# Designing a minibinder for a bilaterian PPC domain-containing protein

The target is a PPC domain-containing protein from Bilateria.

Target sequence: MDVVSAKSSTTETYMIRLRPGQEIKTCLENLVEKNKLQAAFVMTAVGSVTKATLRFAHDAGSSTNRIHTFEEQMEIVSLVGTLNEEAHLHISLSDKDGKVIGGHVMGDLIVFTTCEVVIGNCAGLRVTRPFDASTGFPELACNKVDE

Starting minibinder: GRKYRIRAKDPNSPEAKEAKEAALKKAEKGIDNFKESYSGMSDYEKKKKKVRGNIKQYLEKAFEYSEGLAEQVLKKVDEKLAQ

All structures and outcomes described here are predictions from a structural model, and none has been checked by experiment.

## The first helix and its neighbors

The candidate G30A/S37R/Y58E is disfavored by the calculation relative to the starting design, and it cannot be placed reliably on the target. In the parent sequence, the binder's Gly30 and Ser37, both on the first helix, only graze the target, while Tyr58 on the second helix rests against target Phe131 and Ala133. Glutamate would put a charge on that nonpolar patch, and Arg37 would approach target Arg55 and Arg66. Either could be costly.

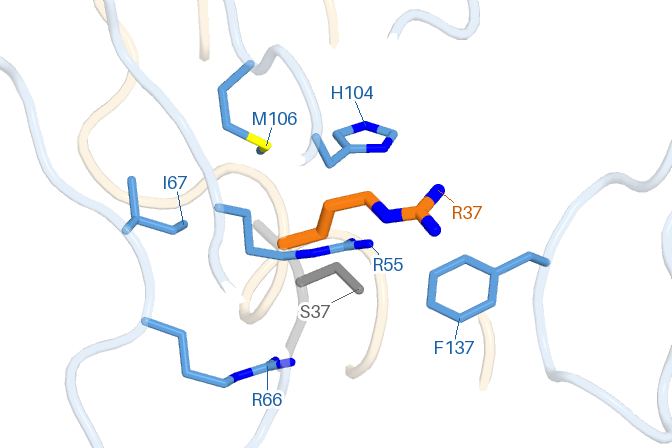
S37R is shown near target Arg55, Arg66 and Phe137, with the old side chain gray, the new one orange and target residues blue. Dashes in these pictures mark polar contacts in a single prediction; a bond that most other predictions lack is treated as absent in the text.

The calculation also disfavors K29S/E36R/M41F, which has no dependable pose. The parent's Lys29 lies against target Gly136, Glu36 hydrogen-bonds to target His58, and Met41, in the loop after the first helix, covers target Ile67 and Met106. Phenylalanine keeps that position hydrophobic, so the shortened side chain at 29 or the reversed charge at 36 may matter more.

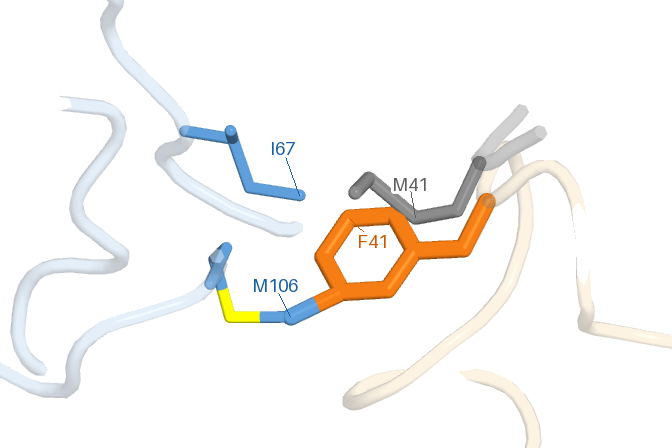
M41F is shown beside target Ile67 and Met106.

N33S/S37Y is disfavored as well, with the binder's position left uncertain. The parent's Asn33, on the first helix, hydrogen-bonds to the backbone of target Thr135 and Gly136 and leans on target Phe137. Serine is probably too short to do the same, and tyrosine asks for much more room than Ser37 does.

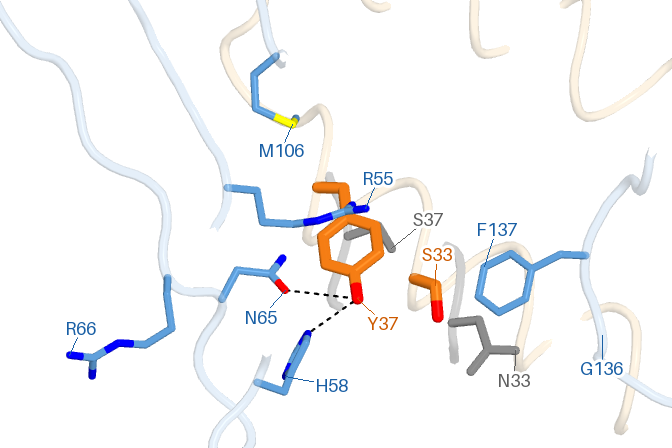
N33S and S37Y are shown with target residues including Arg55, Gly136 and Phe137.

## The connecting loop and the second helix

M41W/N54T is strongly favored by the calculation and becomes the parent sequence. Where Met41 touched target Ile67 and Met106, Trp41 keeps Met106 and extends over Thr53 and Gly107, all strand residues. A glycine leaves an open surface that plausibly suits a flat indole ring.

On the second helix, Thr54 retains the contact Asn54 made with target Pro138 and adds target Phe131, perhaps through its methyl group. The backbone of binder Ser37 also gains a hydrogen bond to target Arg55. Both substitutions broaden the nonpolar contact, and the credit cannot be divided between them.

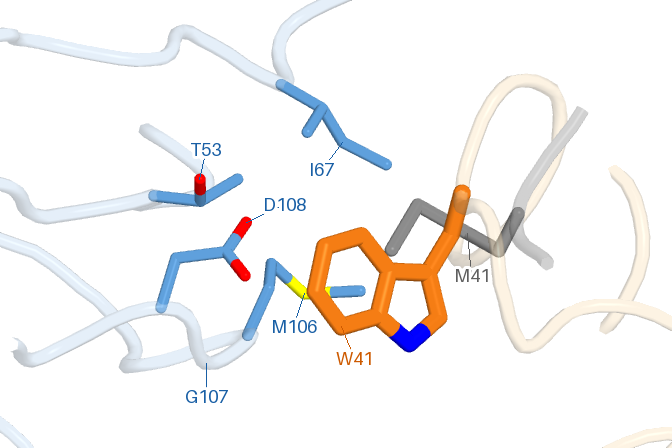
M41W is shown with target Thr53, Ile67, Met106 and Gly107.

Against this new parent, N33Q/K47R/T54N is strongly disfavored, and no clear binding mode emerges. The substitutions look mild, but glutamine moves the amide of binder Asn33 outward by a carbon, which may spoil its backbone hydrogen bonds. Asn54 restores the side chain that lacked the contact with target Phe131. Arg47 at least keeps the charge with which Lys47, on the second helix, pairs with target Glu86.

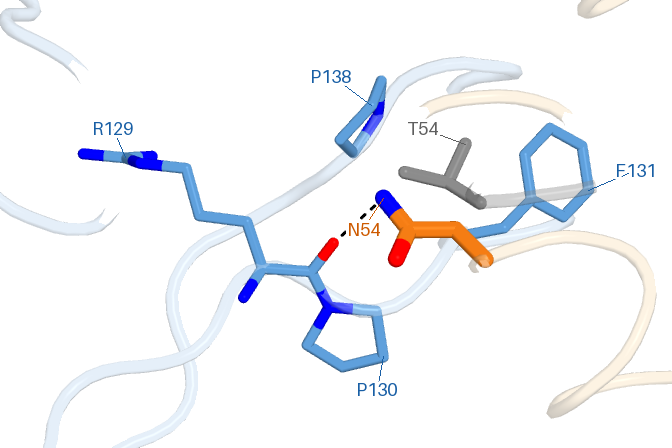
T54N is shown near target Phe131 and Pro138.

For K29R/Y58H, the calculation is strongly unfavorable and settles on no trustworthy pose. Histidine is smaller and more polar than binder Tyr58 and would probably cover target Phe131 and Ala133 less well. Arginine preserves the charge of binder Lys29 but brings a broader tip toward target Gly136.

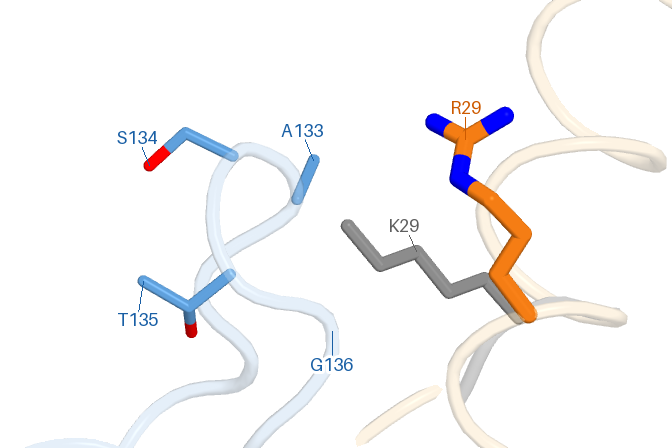
K29R is shown near target Thr135 and Gly136, with the variant laid onto the parent's pose.

S39Q/I55V is heavily disfavored too, leaving the arrangement of the complex unresolved. Binder Ser39, in the connecting loop, only brushes target Asn65 and Ile67, whereas Ile55 on the second helix sits against target Phe131. Valine is a carbon smaller and might loosen that fit, though the longer Gln39 could also interfere.

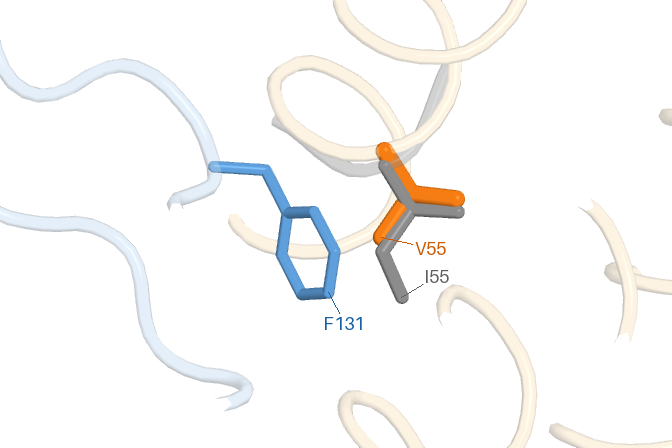
I55V is shown next to target Phe131.

## Around the target's Arg55 and Met106

The calculation strongly disfavors G30S/Y38D and cannot dock it convincingly. Binder Tyr38, late in the first helix, lies against target Met106, and aspartate replaces its ring with a short, charged group poorly suited to methionine. Ser30 also adds a side chain where glycine passes close to target Phe131 and Gly136.

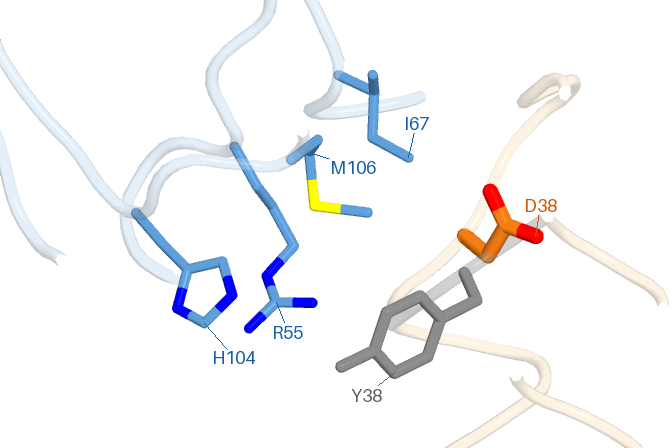
Y38D is shown near target Met106 and Arg55, with the variant superimposed on the parent's pose.

E36R/S37A is disfavored, though by less. Binder Arg36 still touches target His58 but loses the hydrogen bond that glutamate made there, and it brings positive charge to a region that already holds target arginines. Ala37 keeps the hydrogen bond to target Arg55, which comes from the binder's backbone and needs no hydroxyl. Farther away, binder Thr54 slips off target Phe131.

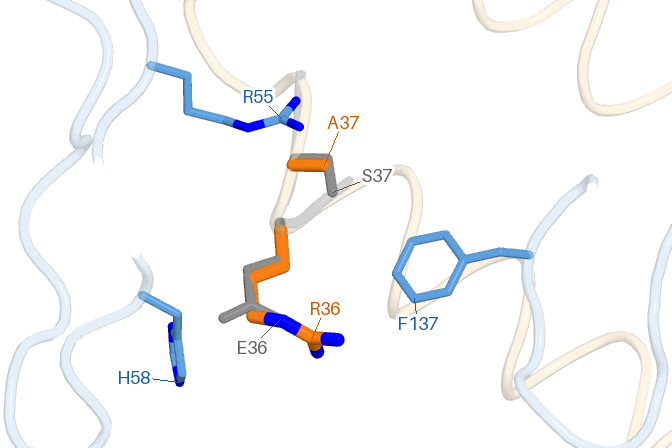
E36R and S37A are shown with target Arg55, His58 and Phe137.

With S37R/K47E, the calculation again prefers the parent sequence. Binder Arg37 keeps the backbone hydrogen bond and adds contact with target Arg55 and Phe137, and binder Lys29 gains contact with target Thr135. However, Arg37 sets a positive charge beside target Arg55, and Glu47 turns the salt bridge with target Glu86 into a meeting of negative charges. Repulsion at either site probably outweighs the added packing.

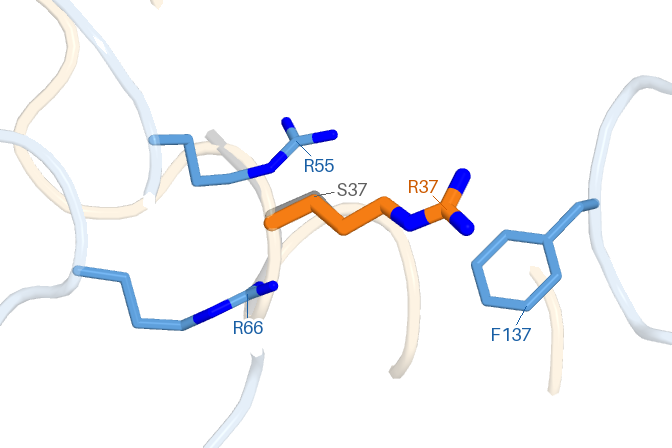
S37R is shown among target Arg55, Arg66 and Phe137.

## Along the target loop from Phe131 to Pro138

N33Y/G40I is strongly disfavored by the calculation, which finds no credible placement for it. Tyrosine is unlikely to reproduce the hydrogen bonds from binder Asn33 to the backbone of target Thr135 and Gly136. Binder Gly40 has no consistent contact with the target, but a branched isoleucine there could distort the loop that presents Trp41.

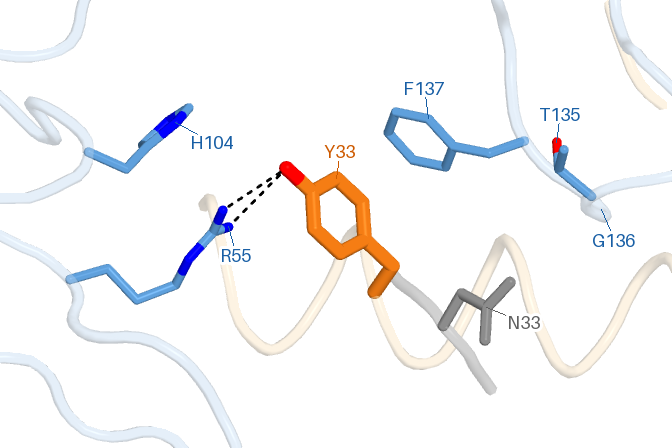
N33Y is shown beside target Thr135, Gly136 and Phe137.

Also strongly disfavored is K29E/E36H/Y38L, whose pose is unreliable. It alters the first helix along its contact face: the charge reverses beside target Gly136, the carboxylate that hydrogen-bonds to target His58 disappears, and the ring against target Met106 becomes aliphatic. Leucine is a reasonable partner for methionine, but this combination cannot show whether it is tolerated.

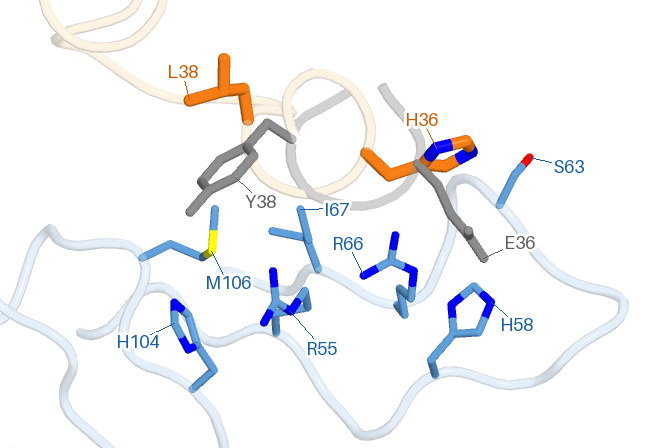
E36H and Y38L are shown with target residues including Arg55, His58 and Met106.

The calculation comes down heavily against N33S/K47H and leaves its orientation in doubt. Histidine, mostly neutral, is a poor stand-in for binder Lys47 opposite target Glu86. Serine again removes the amide of binder Asn33. Shorter, longer and aromatic replacements there have all accompanied an uncertain pose, which suggests a need for asparagine's particular reach.

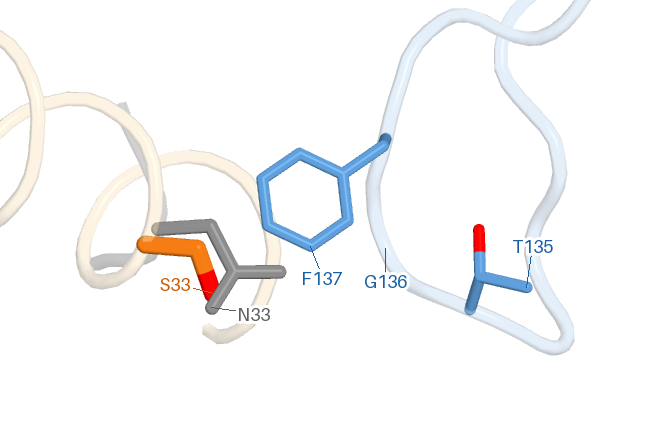
N33S is shown near target Thr135, Gly136 and Phe137, with the variant overlaid on the parent's pose.

K26F/T54Y is disfavored by a wide margin, with no well-defined complex. In the parent, Lys26 on the first helix touches target Ala133, and Thr54 fits against target Phe131 and Pro138. Both become large, rigid aromatics, and one or both may be too bulky to let the helices settle against this loop.

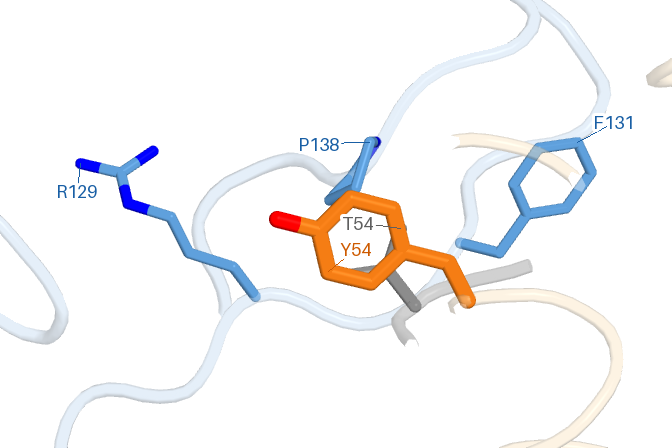
T54Y is shown with target Arg129, Phe131 and Pro138.

Pairing two conservative substitutions, K29R/I55V is strongly disfavored and yields no reliable pose. The parent's contacts at stake are Lys29 with target Gly136 and Ile55 with target Phe131. Each substitution has appeared before in a strongly disfavored candidate, so both are suspect, but the contacts do not readily explain so large an effect.

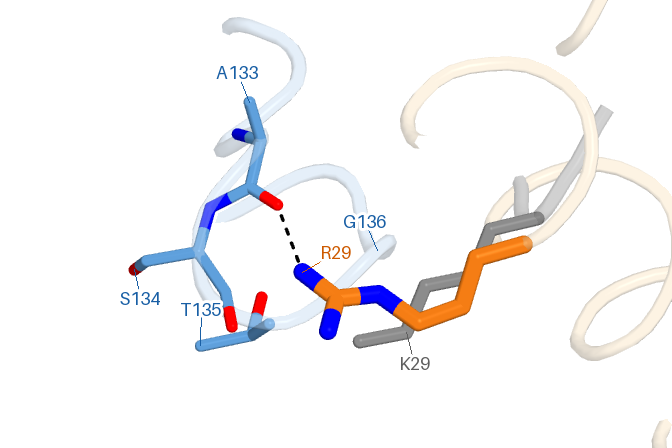
K29R is shown beside the target loop from Ala133 to Gly136.

## The charged sites and the Phe131 patch

S37W/K47N is strongly disfavored by the calculation. Binder Trp37 spreads over target Arg55, His104 and Phe137, but the backbone hydrogen bond to Arg55 is gone, and Asn47 no longer engages target Glu86. Elsewhere, binder Lys29 gains contact with target Thr135 and a hydrogen bond to the backbone of Ser134, and binder Glu36 forms a salt bridge with target Arg55. Binder Thr54, however, leaves target Pro138. The large ring may shift the binder, exchanging useful contacts for less valuable ones.

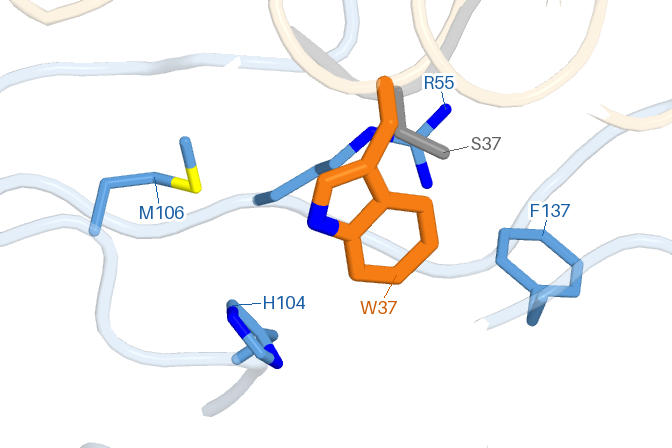
S37W is shown with target Arg55, His104, Met106 and Phe137.

The calculation favors T54L/Y58W, which takes over as the parent sequence. Binder Leu54 keeps the contact with target Pro138 but gives up the one threonine made with Phe131. Binder Trp58 lies against target Phe131 and Ala133, just as tyrosine did. With no new partners at either position, the gain may come from more hydrophobic side chains covering the same patch, or from leucine suiting a helix better than threonine.

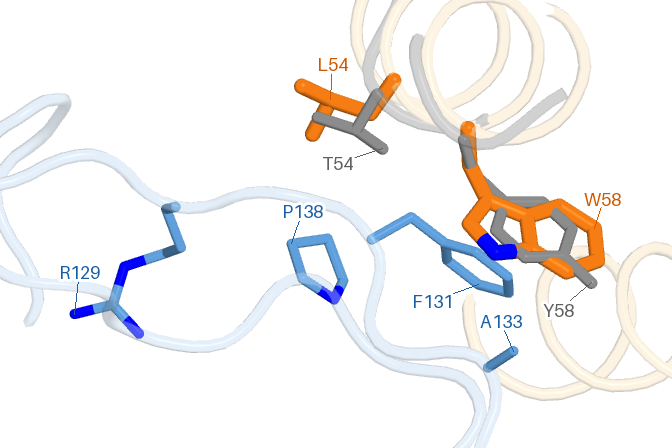
T54L and Y58W are shown with target Phe131, Ala133 and Pro138.

K26P/S37D/K47Q is favored over that parent and is carried forward. Binder Asp37 retains the backbone hydrogen bond, rests against target Arg55, and forms salt bridges with both Arg55 and Arg66, while binder Glu36 loses its own bridge to Arg66. A small acid plausibly suits this basic site better than the alanine, arginine or aromatics tried there.

Binder Pro26 touches target Ala133 as lysine did, and binder Lys29 adds contact with target Thr135. Gln47 only skims target Glu86, so the salt bridge from position 47 is dispensable in this combination, where binder Lys50 still pairs with Glu86. Asp37 is the most appealing explanation for the gain, although no candidate isolates it.

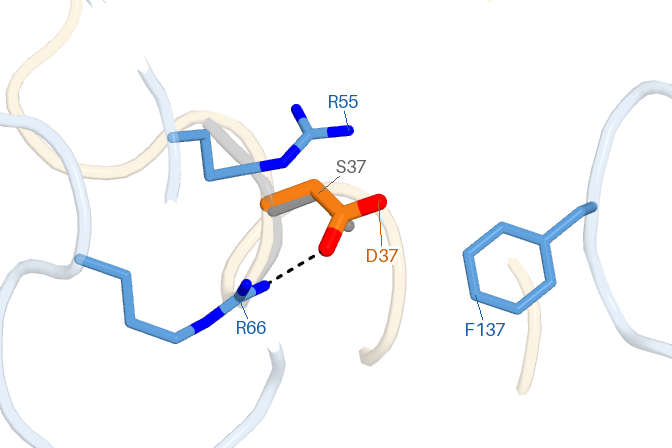
S37D is shown with target Arg55, Arg66 and Phe137.

## What the target asks of a binder

The best design carries K26P/S37D/M41W/K47Q/N54L/Y58W. The calculation favors it strongly over the starting design and predicts its interface with confidence.

Final sequence: GRKYRIRAKDPNSPEAKEAKEAALKPAEKGIDNFKEDYSGWSDYEKQKKKVRGLIKQWLEKAFEYSEGLAEQVLKKVDEKLAQ

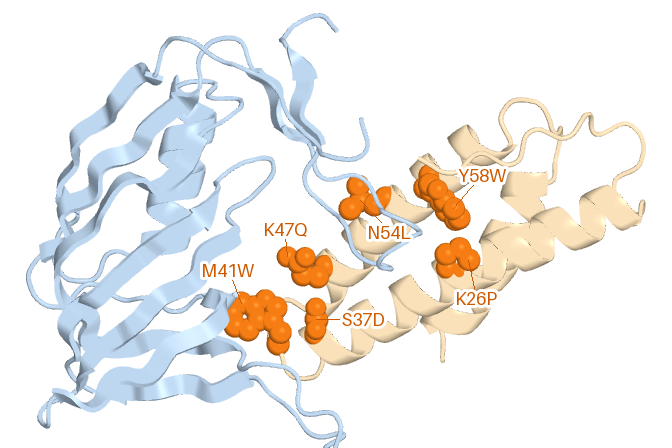
The whole final complex is shown with the target pale blue, the binder pale orange and the side chains that differ from the start as orange spheres.

Every candidate changes several residues, so preferences at single positions remain inferences. The predictions favor nonpolar cover in two places. On the target's strands, binder Trp41 lies across Thr53, Met106 and Gly107, with binder Tyr38 also against Met106. On the target loop, binder Ile55 and Trp58 cover Phe131, Trp58 and Pro26 meet Ala133, and a medium-sized side chain such as Leu54 suits Pro138.

For polar contacts, the predictions favor keeping binder Asn33 against the backbone of target Thr135 and Gly136, with Lys29 alongside. They also favor acidic residues toward the end of the first helix, Glu36 for target His58 and Asp37 for target Arg55 and Arg66. Binder Lys50 supplies the countercharge for target Glu86.

The calculation argues against replacing binder Asn33, placing arginine at 36 or 37, or putting an acid at 47 opposite target Glu86. It likewise discourages aromatic bulk at 26, 37 or 54, and smaller side chains at 38, 55 or 58. Large rings are favored where they appear to cover an existing nonpolar surface, as at 41 and 58, while leaving the nearby hydrogen bonds intact.